The target is a DUF6415 family natural product biosynthesis protein from Streptomyces.

Target sequence: MEQETGTGSVDSLLGEAFDAGRQHVPHERFVDLDKLLREEIDRLVPMVEQLAGSSSIKYRSREWYACDNALLSADYAKSFRLPDFGPTACALQVAELARRIRELQKVLREVGGVQP

Starting nanobody, numbered sequentially along the chain: QVQLVESGGGLVQAGGSLTLSCVASGRTISDYTMGWFRQAPGKEREFVAAISPVTGRTNYADSVKGRFTISRDDAKNTVYLQMNSLKPEETAVYYCAAKRGGFVSPYQDDYDYWGQGTQVTVSS

Modelled complex:
């Protein structure tokens, strides 16, 4: 599957991740989702770090804390590995990664004016 | 409230190695970005390195990149700075600092808690 760089491709990925608990999903697909979601987090984290360090963000503003908290939450989500089995546990993990992506995107869009 | 105590400073010859430790108390550092800053006589305090909680993302000053390594052991509530290939211009008081959150900030004003510092002297 070719990955688009626009929001449509990432939106489809997030939709699949959020729906995975309500579908029969083979474990191989959970592995693929987990990899793709982690790659997207790794793409967005440096962008949020650059935003948090930029002169356009006032120190200890609501915007600064939004960046800082999004980075911490992403760290926590990435610290858990995809379970080796158990579709409910896998679905919870990929949904958590997807929520972190939405939070990072929201910060970039609303604080930085950057299209993720 | 976080209290920070540095140790491991001392006299070392140029090209030598030294490891600094910073032990935190009062709270676990599990949600804290930990940093090292240094201040040479007559100079402003400058950023050396920082490490995020949880996944350990790092940021290094350009002047130390490749020679210094920051690490953390949350079970011991301790952060380390391994310094290799030391240069005389790195003689300074080294400070451990902590801020809550995931941004590995190079800015001293972002850090809320500070240690007393440990002296590192690099002889030529």
């Amino acid at each position: 599957m070719e990955q688009e760089t626009g929001t449509g491709s990432v939106d489809s990925l997030l939709g699949e991740a959020f729906d995975a608990g309500r579908q029969h999903v083979p474990h191989e697909r959970f592995v693929d989702l987990d990899k793709l979601l982690r790659e997207e987090i790794d793409r967005l984290v440096p962008m949020v770090e650059q935003l948090a360090g930029s002169s356009s963000i006032k120190y200890r503003s609501r915007e600064w804390y939004a960046c800082d908290n999004a980075l911490l939450s992403a760290d926590y989500a990435k610290s858990f590995r995809l379970p080796d089995f158990g579709p409910t546990a896998c679905a919870l993990q990929v949904a958590e990664l997807a929520r972190r992506i939405r939070e990072l995107q929201k910060v970039l869009r609303e604080v930085g004016g950057v299209q993720p | 409230q976080v209290q920070l105590v540095e140790s491991g400073g001392g006299l070392v010859q140029a090209g030598g190695s030294l490891t600094l430790s910073c032990v935190a108390s009062g709270r676990t550092i599990s949600d804290y970005t930990m940093g090292w800053f240094r201040q040479a006589p007559g100079k402003e305090r400058e950023f050396v390195a920082a490490i995020s909680p949880v996944t350990g993302r790092t940021n290094y000053a350009d002047s130390v990149k490749g020679r210094f390594t920051i690490s953390r052991d949350d079970a011991k509530n301790t952060v380390y700075l391994q310094m290799n290939s030391l240069k005389p211009e790195e003689t300074a008081v080294y400070y451990c600092a902590a801020k809550r959150g995931g941004f590995v900030s190079p800015y001293q004003d972002d850090y809320d808690y500070w240690g007393q510092g440990t002296q590192v002297t690099v002889s030529s």

Nothing here comes from the bench: every structure and every effect on binding is a computed prediction.

## Candidate 1: Phe103Met

There is reason to expect that Phe103Met makes binding to the target weaker. In the starting nanobody, this CDR3 phenylalanine lies against target Ala52, Gly53 and Asp68, and its backbone hydrogen bonds to Asp68. With methionine, the binder has no reliable placement on the target. Both side chains are hydrophobic, so the site may need the flat, rigid shape of a ring.

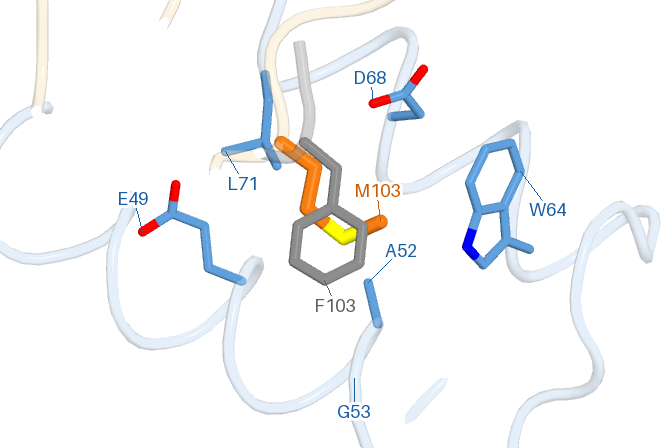
Phe103Met near target Ala52, Gly53 and Asp68, with the old side chain in gray, the new one in orange and target residues in blue. Only one of the repeated predictions is pictured each time, with dashes for its possible hydrogen bonds; only those that persist from model to model count as bonds in the text.

## Candidate 2: Gly102Leu

The likely effect of Gly102Leu is that predicted binding gets weaker. This CDR3 glycine hydrogen bonds through its backbone to target Asp68, including a main chain to main chain bond. The leucine variant yields no trustworthy complex. Glycine allows close approach and unusual backbone angles, and a side chain could interfere with either.

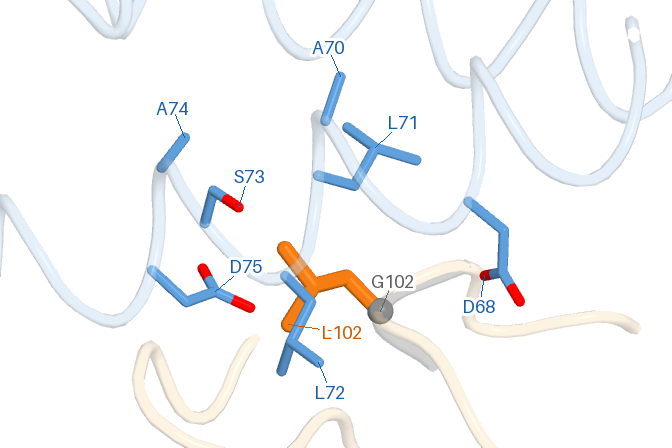
Gly102Leu overlaid on the earlier design's pose, beside target Asp68, Leu71, Leu72 and Asp75.

## Candidate 3: Pro53Asn

Pro53Asn is predicted to render the binder less potent at binding the target. The CDR2 proline rests on target Leu72, and with asparagine the docking becomes uncertain. A polar amide is a poor partner for leucine, and losing the proline ring may also relax the loop.

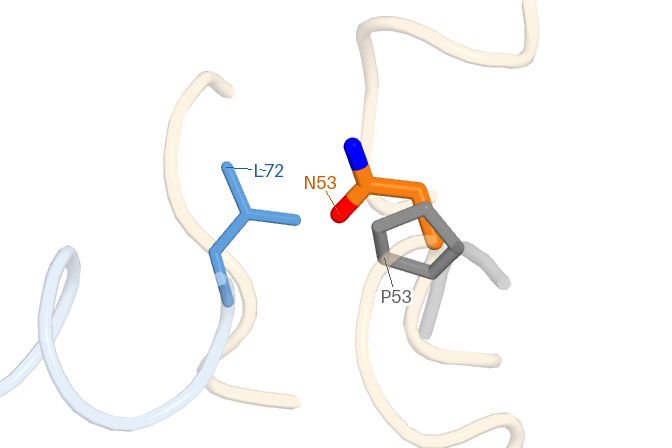
Pro53Asn superimposed on the earlier design's pose, next to target Leu72.

## Candidate 4: Gly102Ser

With Gly102Ser, the modeled hold of the binder on the target loosens. The binding mode is too uncertain to tell whether the backbone bonds to target Asp68 survive. Small, polar serine fails as leucine does, which suggests that having any side chain here is the problem.

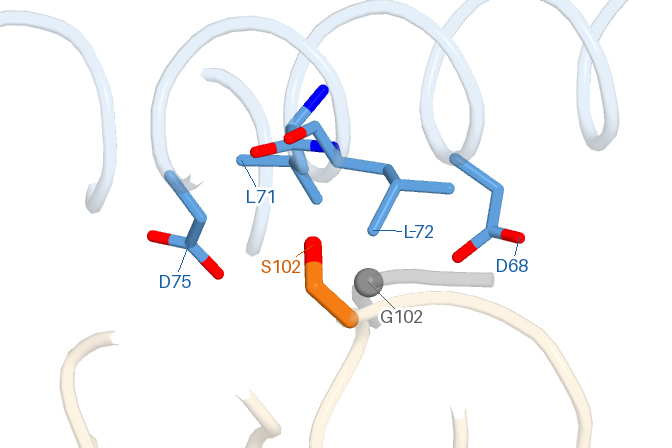
Gly102Ser with target Asp68, Leu71, Leu72 and Asp75.

## Candidate 5: Pro53Gly/Phe103Thr

Modeling suggests that Pro53Gly/Phe103Thr, versus the running best, loosens binding to the target. Glycine removes the ring that meets target Leu72, and threonine is much smaller than the phenylalanine covering target Ala52 and Gly53. No clear docked arrangement emerges. Both positions have already proved sensitive, so either mutation could be responsible.

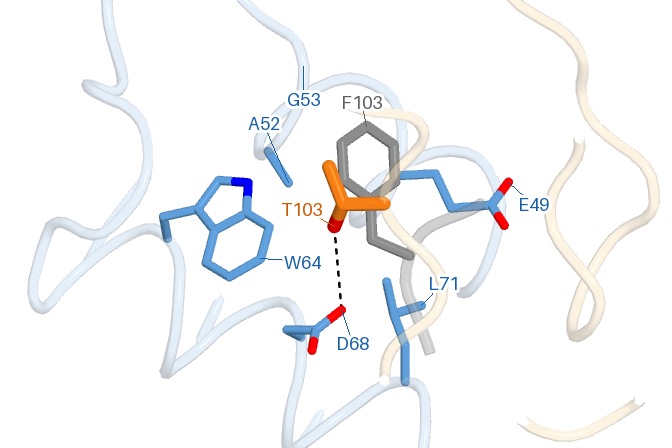
Phe103Thr among target Glu49, Ala52, Gly53, Trp64, Asp68 and Leu71.

## Candidate 6: Arg57Phe/Gly102Tyr

When Arg57Phe/Gly102Tyr is introduced, the predicted complex with the target is weaker. Arg57, in CDR2, leans on target Val45 and forms salt bridges with target Glu49 and Asp75. Phenylalanine cannot pair with those acids, while tyrosine adds bulk where the binder's backbone meets target Asp68. The variant has no dependable pose, and the two effects cannot be separated.

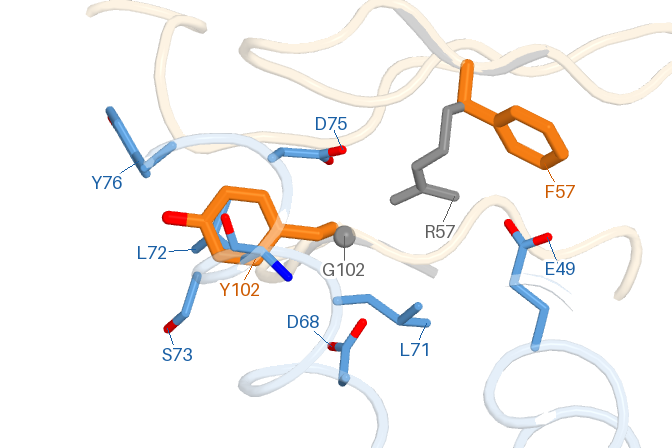
Arg57Phe/Gly102Tyr laid over the earlier design's pose, with target Glu49, Asp68, Leu71, Leu72 and Asp75.

## Candidate 7: Ser52Lys/Asp109Leu

There is reason to expect weaker binding from Ser52Lys/Asp109Leu. Ser52, in CDR2, only grazes target Asp75, and the backbone of Asp109, in CDR3, hydrogen bonds to target Tyr59. After the change, the binder's position is unresolved. Lysine looks attractive beside an acid but may be too long, and leucine could disturb CDR3. Neither is tested alone here.

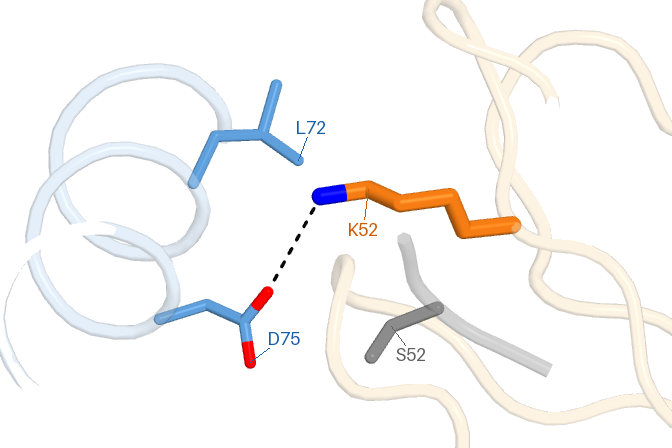
Ser52Lys beside target Leu72 and Asp75.

## Candidate 8: Tyr111Met

The likely result of Tyr111Met is a drop in predicted binding. This CDR3 tyrosine has no consistent contact with the target, yet replacing it leaves no convincing complex. The contacts do not explain this, though the ring may support the loop from within the nanobody.

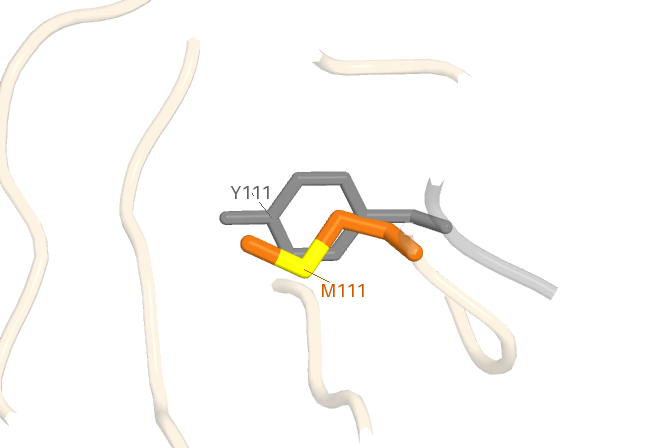
Tyr111Met, with no target residue near enough to be drawn.

## Candidate 9: Arg57Ala

Arg57Ala renders the binder less potent in the prediction. Alanine has neither the charge to pair with target Glu49 and Asp75 nor the reach to meet target Val45, and the binder finds no settled orientation. This mutation stands alone, so it supports the idea that a long, positive side chain suits this acidic patch.

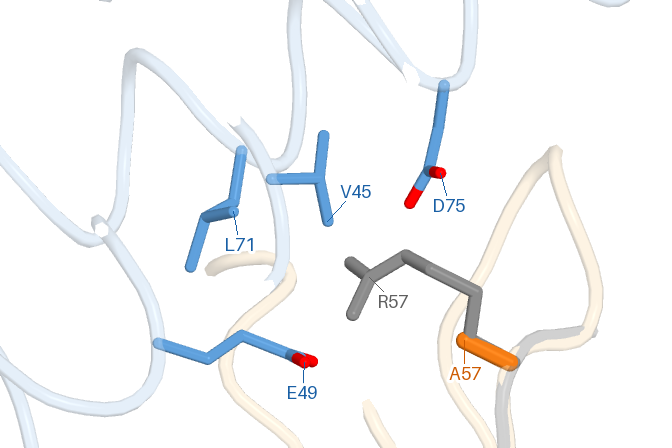
Arg57Ala placed on the earlier design's pose, facing target Val45, Glu49, Leu71 and Asp75.

## Candidate 10: Arg100Leu

With Arg100Leu, the predicted hold on the target is essentially unchanged. Arginine and leucine both merely brush target Asp68, so the charge at this CDR3 position seems to matter little. Elsewhere, binder Phe103 gains packing on target Glu49, while binder Asp110 loses it on target Trp64. The starting design remains the running best.

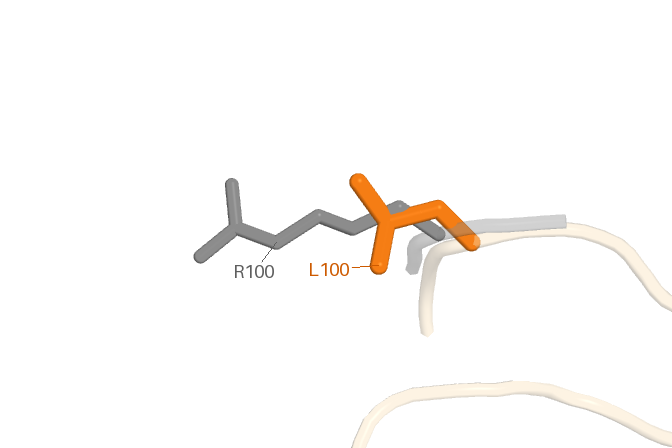
Arg100Leu, which has no target residue close enough to show.

## Candidate 11: Phe103Tyr

The modeled complex suggests that Phe103Tyr tightens binding compared with the running best. Tyrosine keeps the packing on target Ala52, Gly53 and Asp68 and the backbone hydrogen bond to Asp68, and it also meets target Glu49, Trp64 and Leu71. It preserves the ring that methionine lacks and adds a hydroxyl, which plausibly suits a site mixing acidic and hydrophobic residues. The mutation is carried forward.

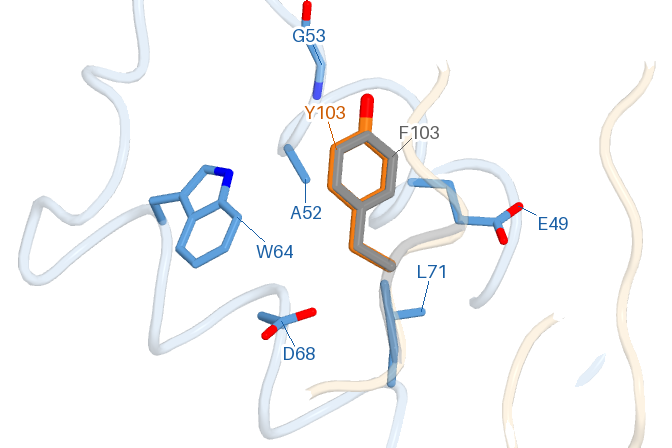
Phe103Tyr surrounded by target Glu49, Ala52, Gly53, Trp64, Asp68 and Leu71.

## Candidate 12: Pro53Phe

When Pro53Phe is introduced, the computed complex is far weaker. Phenylalanine might seem a good replacement for proline against target Leu72, but it gives no credible docking. Since polar asparagine also fails, the position probably depends on proline's compact shape or backbone constraint more than on hydrophobicity alone.

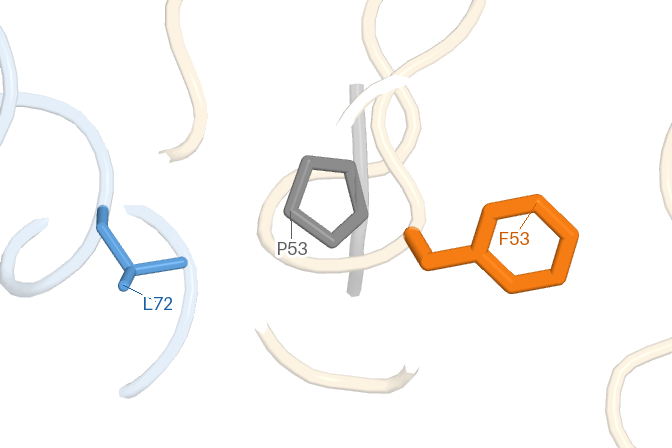
Pro53Phe overlaid on the earlier design's pose, next to target Leu72.

## Candidate 13: Thr55Ser/Asp110Tyr

There is reason to expect that Thr55Ser/Asp110Tyr weakens binding. In CDR2, serine keeps threonine's hydrogen bond to target Asp75 but loses the packing against it, consistent with the missing methyl group. In CDR3, Tyr110 lies against target Tyr59 and Trp64 as the aspartate does, but trades a backbone hydrogen bond to Tyr59 for a bond to the backbone of target Ala52. Binder Lys99 also comes away from Trp64. The loss cannot be assigned to either mutation alone.

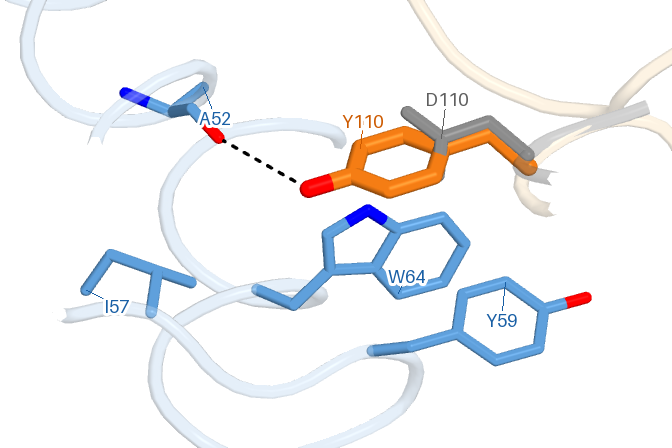
Asp110Tyr with target Ala52, Ile57, Tyr59 and Trp64.

## Candidate 14: Tyr103Asp

The likely effect of Tyr103Asp is that predicted binding gets much weaker. Tyr103 spreads across target Glu49, Ala52, Gly53, Trp64, Asp68 and Leu71, whereas the aspartate variant cannot be placed with any certainty. It removes the ring and brings a negative charge near Glu49 and Asp68, so lost packing and repulsion probably both contribute.

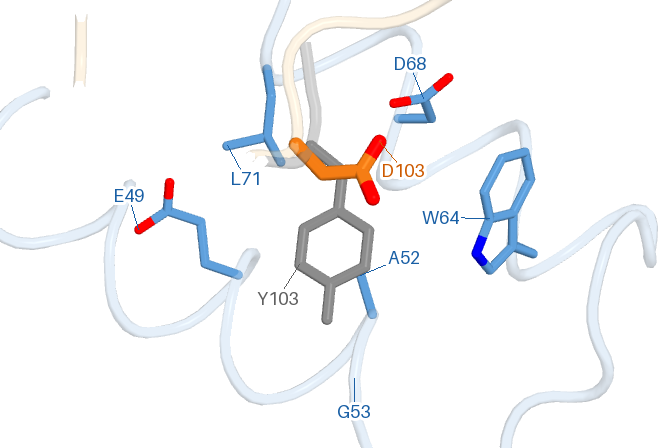
Tyr103Asp set on the earlier design's pose, amid target Glu49, Ala52, Gly53, Trp64, Asp68 and Leu71.

## Candidate 15: Val54Tyr/Asp110Tyr

Val54Tyr/Asp110Tyr is predicted to render the binder far more potent at binding the target. In CDR2, Val54 contacts target Asp75 and Tyr76. Tyrosine keeps both, extends to Leu72 on the same helix and adds a backbone hydrogen bond to Asp75. Tyr110 retains the packing on target Tyr59 and Trp64, without the aspartate's backbone bond to Tyr59.

The surrounding interface changes too. Binder Ser52 now hydrogen bonds to target Asp75, binder Thr55 meets target Lys78, and the backbone of binder Val104 bonds to target Glu49, while binder Asp31 loses its hydrogen bond to target Tyr76.

Asp110Tyr also appears in the weaker candidate 13, so it is tempting to credit the broader coverage by Tyr54, but neither mutation is isolated. Both join Phe103Tyr in the running best.

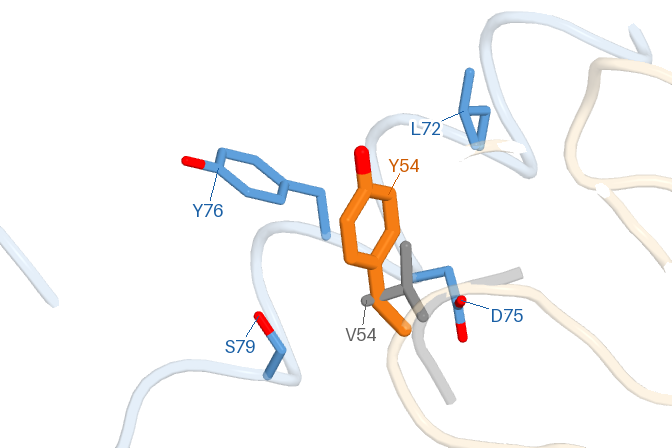
Val54Tyr against target Leu72, Asp75, Tyr76 and Ser79.

## Candidate 16: Gly102Tyr

With Gly102Tyr, the modeled hold on the target loosens sharply. Locally, the tyrosine looks productive: it keeps the backbone bond to target Asp68, hydrogen bonds to target Glu49, and packs against Glu49, Leu71, Leu72 and Asp75. However, binder Ser52 loses its bond to Asp75, binder Arg57 its salt bridge to Glu49, and binder Lys99 its contact with target Trp64. The new side chain seems to make room at its neighbors' expense, which fits the poor showing of every replacement for this glycine.

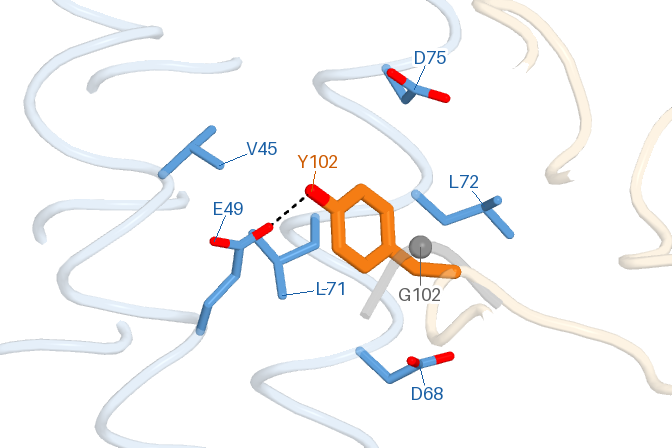
Gly102Tyr among target Val45, Glu49, Asp68, Leu71, Leu72 and Asp75.

## Candidate 17: Tyr110Arg

The modeled complex suggests that Tyr110Arg leaves binding about level with the running best. Arginine still lies against target Tyr59 and gains a backbone hydrogen bond to it, but gives up tyrosine's packing on target Trp64. These changes may roughly cancel, and an aromatic ring appears to be optional here. Tyr110 stays.

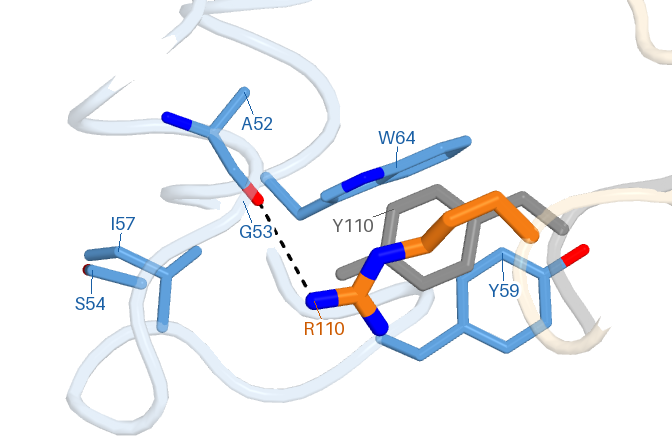
Tyr110Arg near target Ala52, Ile57, Tyr59 and Trp64.

## Candidate 18: Gly101Tyr

When Gly101Tyr is introduced, the predicted complex is tighter. The CDR3 glycine only skims target Asp68 and Leu72, and the tyrosine just brushes Leu72, so its own contacts do not account for the gain.

The differences lie elsewhere. Binder Tyr103 gains a hydrogen bond to target Glu49 and packing on target Asp75, and binder Arg57 now packs against Glu49. Binder Lys99 loses its contact with target Trp64 and its salt bridge to target Asp68, and binder Gly102 loses its backbone bond to Asp68. The tyrosine may favor a CDR3 shape that seats Tyr103 better. The mutation is kept.

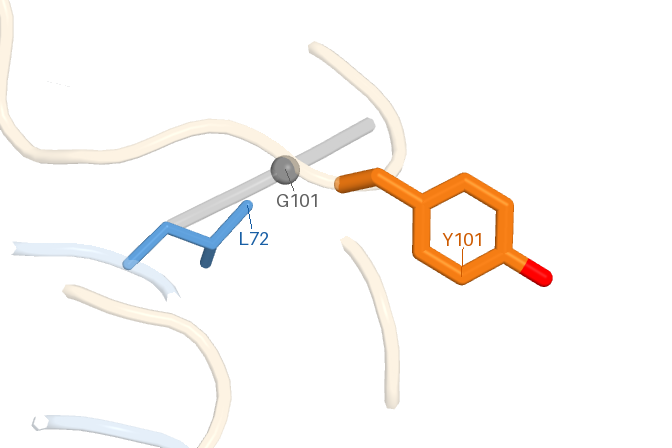
Gly101Tyr near target Leu72, with the old binder laid onto the new pose.

## The final design and what the target wants

The best design overall is candidate 18, which carries Val54Tyr/Gly101Tyr/Phe103Tyr/Asp110Tyr. It has a confidently modeled interface and is predicted to bind far better than the starting nanobody.

Final sequence: QVQLVESGGGLVQAGGSLTLSCVASGRTISDYTMGWFRQAPGKEREFVAAISPYTGRTNYADSVKGRFTISRDDAKNTVYLQMNSLKPEETAVYYCAAKRYGYVSPYQDYYDYWGQGTQVTVSS

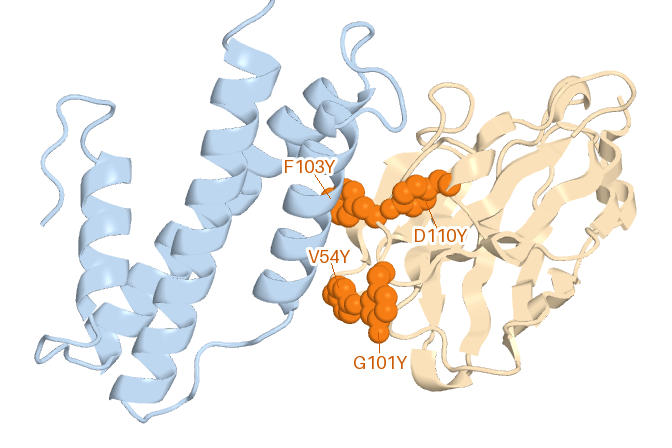
The whole final complex, with the target in pale blue, the binder in pale orange and the side chains that differ from the start as orange spheres.

The predictions favor a binder that combines aromatic packing with hydrogen bonds to the acids on the target's helices. In CDR2, Ser52, Tyr54 and Thr55 all hydrogen bond to target Asp75, while Tyr54 also covers target Leu72 and Tyr76. Position 57 favors the long, positive arginine, which rests on target Val45 and pairs with target Glu49.

In CDR3, position 103 favors an aromatic ring, preferably tyrosine, which ends up bonding to target Glu49 and packing on target Leu71, Leu72 and Asp75. Binder Tyr107 and Tyr110 cover target Tyr59 and Trp64, Tyr110 also bonds to target Asp68, and the backbone of binder Asp109 bonds to target Arg60. Position 110 accepts arginine about as well as tyrosine, and position 100 tolerates leucine. Tyrosine is favored over glycine at 101, apparently through an indirect effect.

The predictions argue for keeping binder Pro53, Gly102 and Tyr111, even though none is a main contact in the final complex. They argue against stripping the arginine from 57, putting a nonaromatic or especially an acidic residue at 103, and adding a side chain at 102, even one that makes new contacts of its own.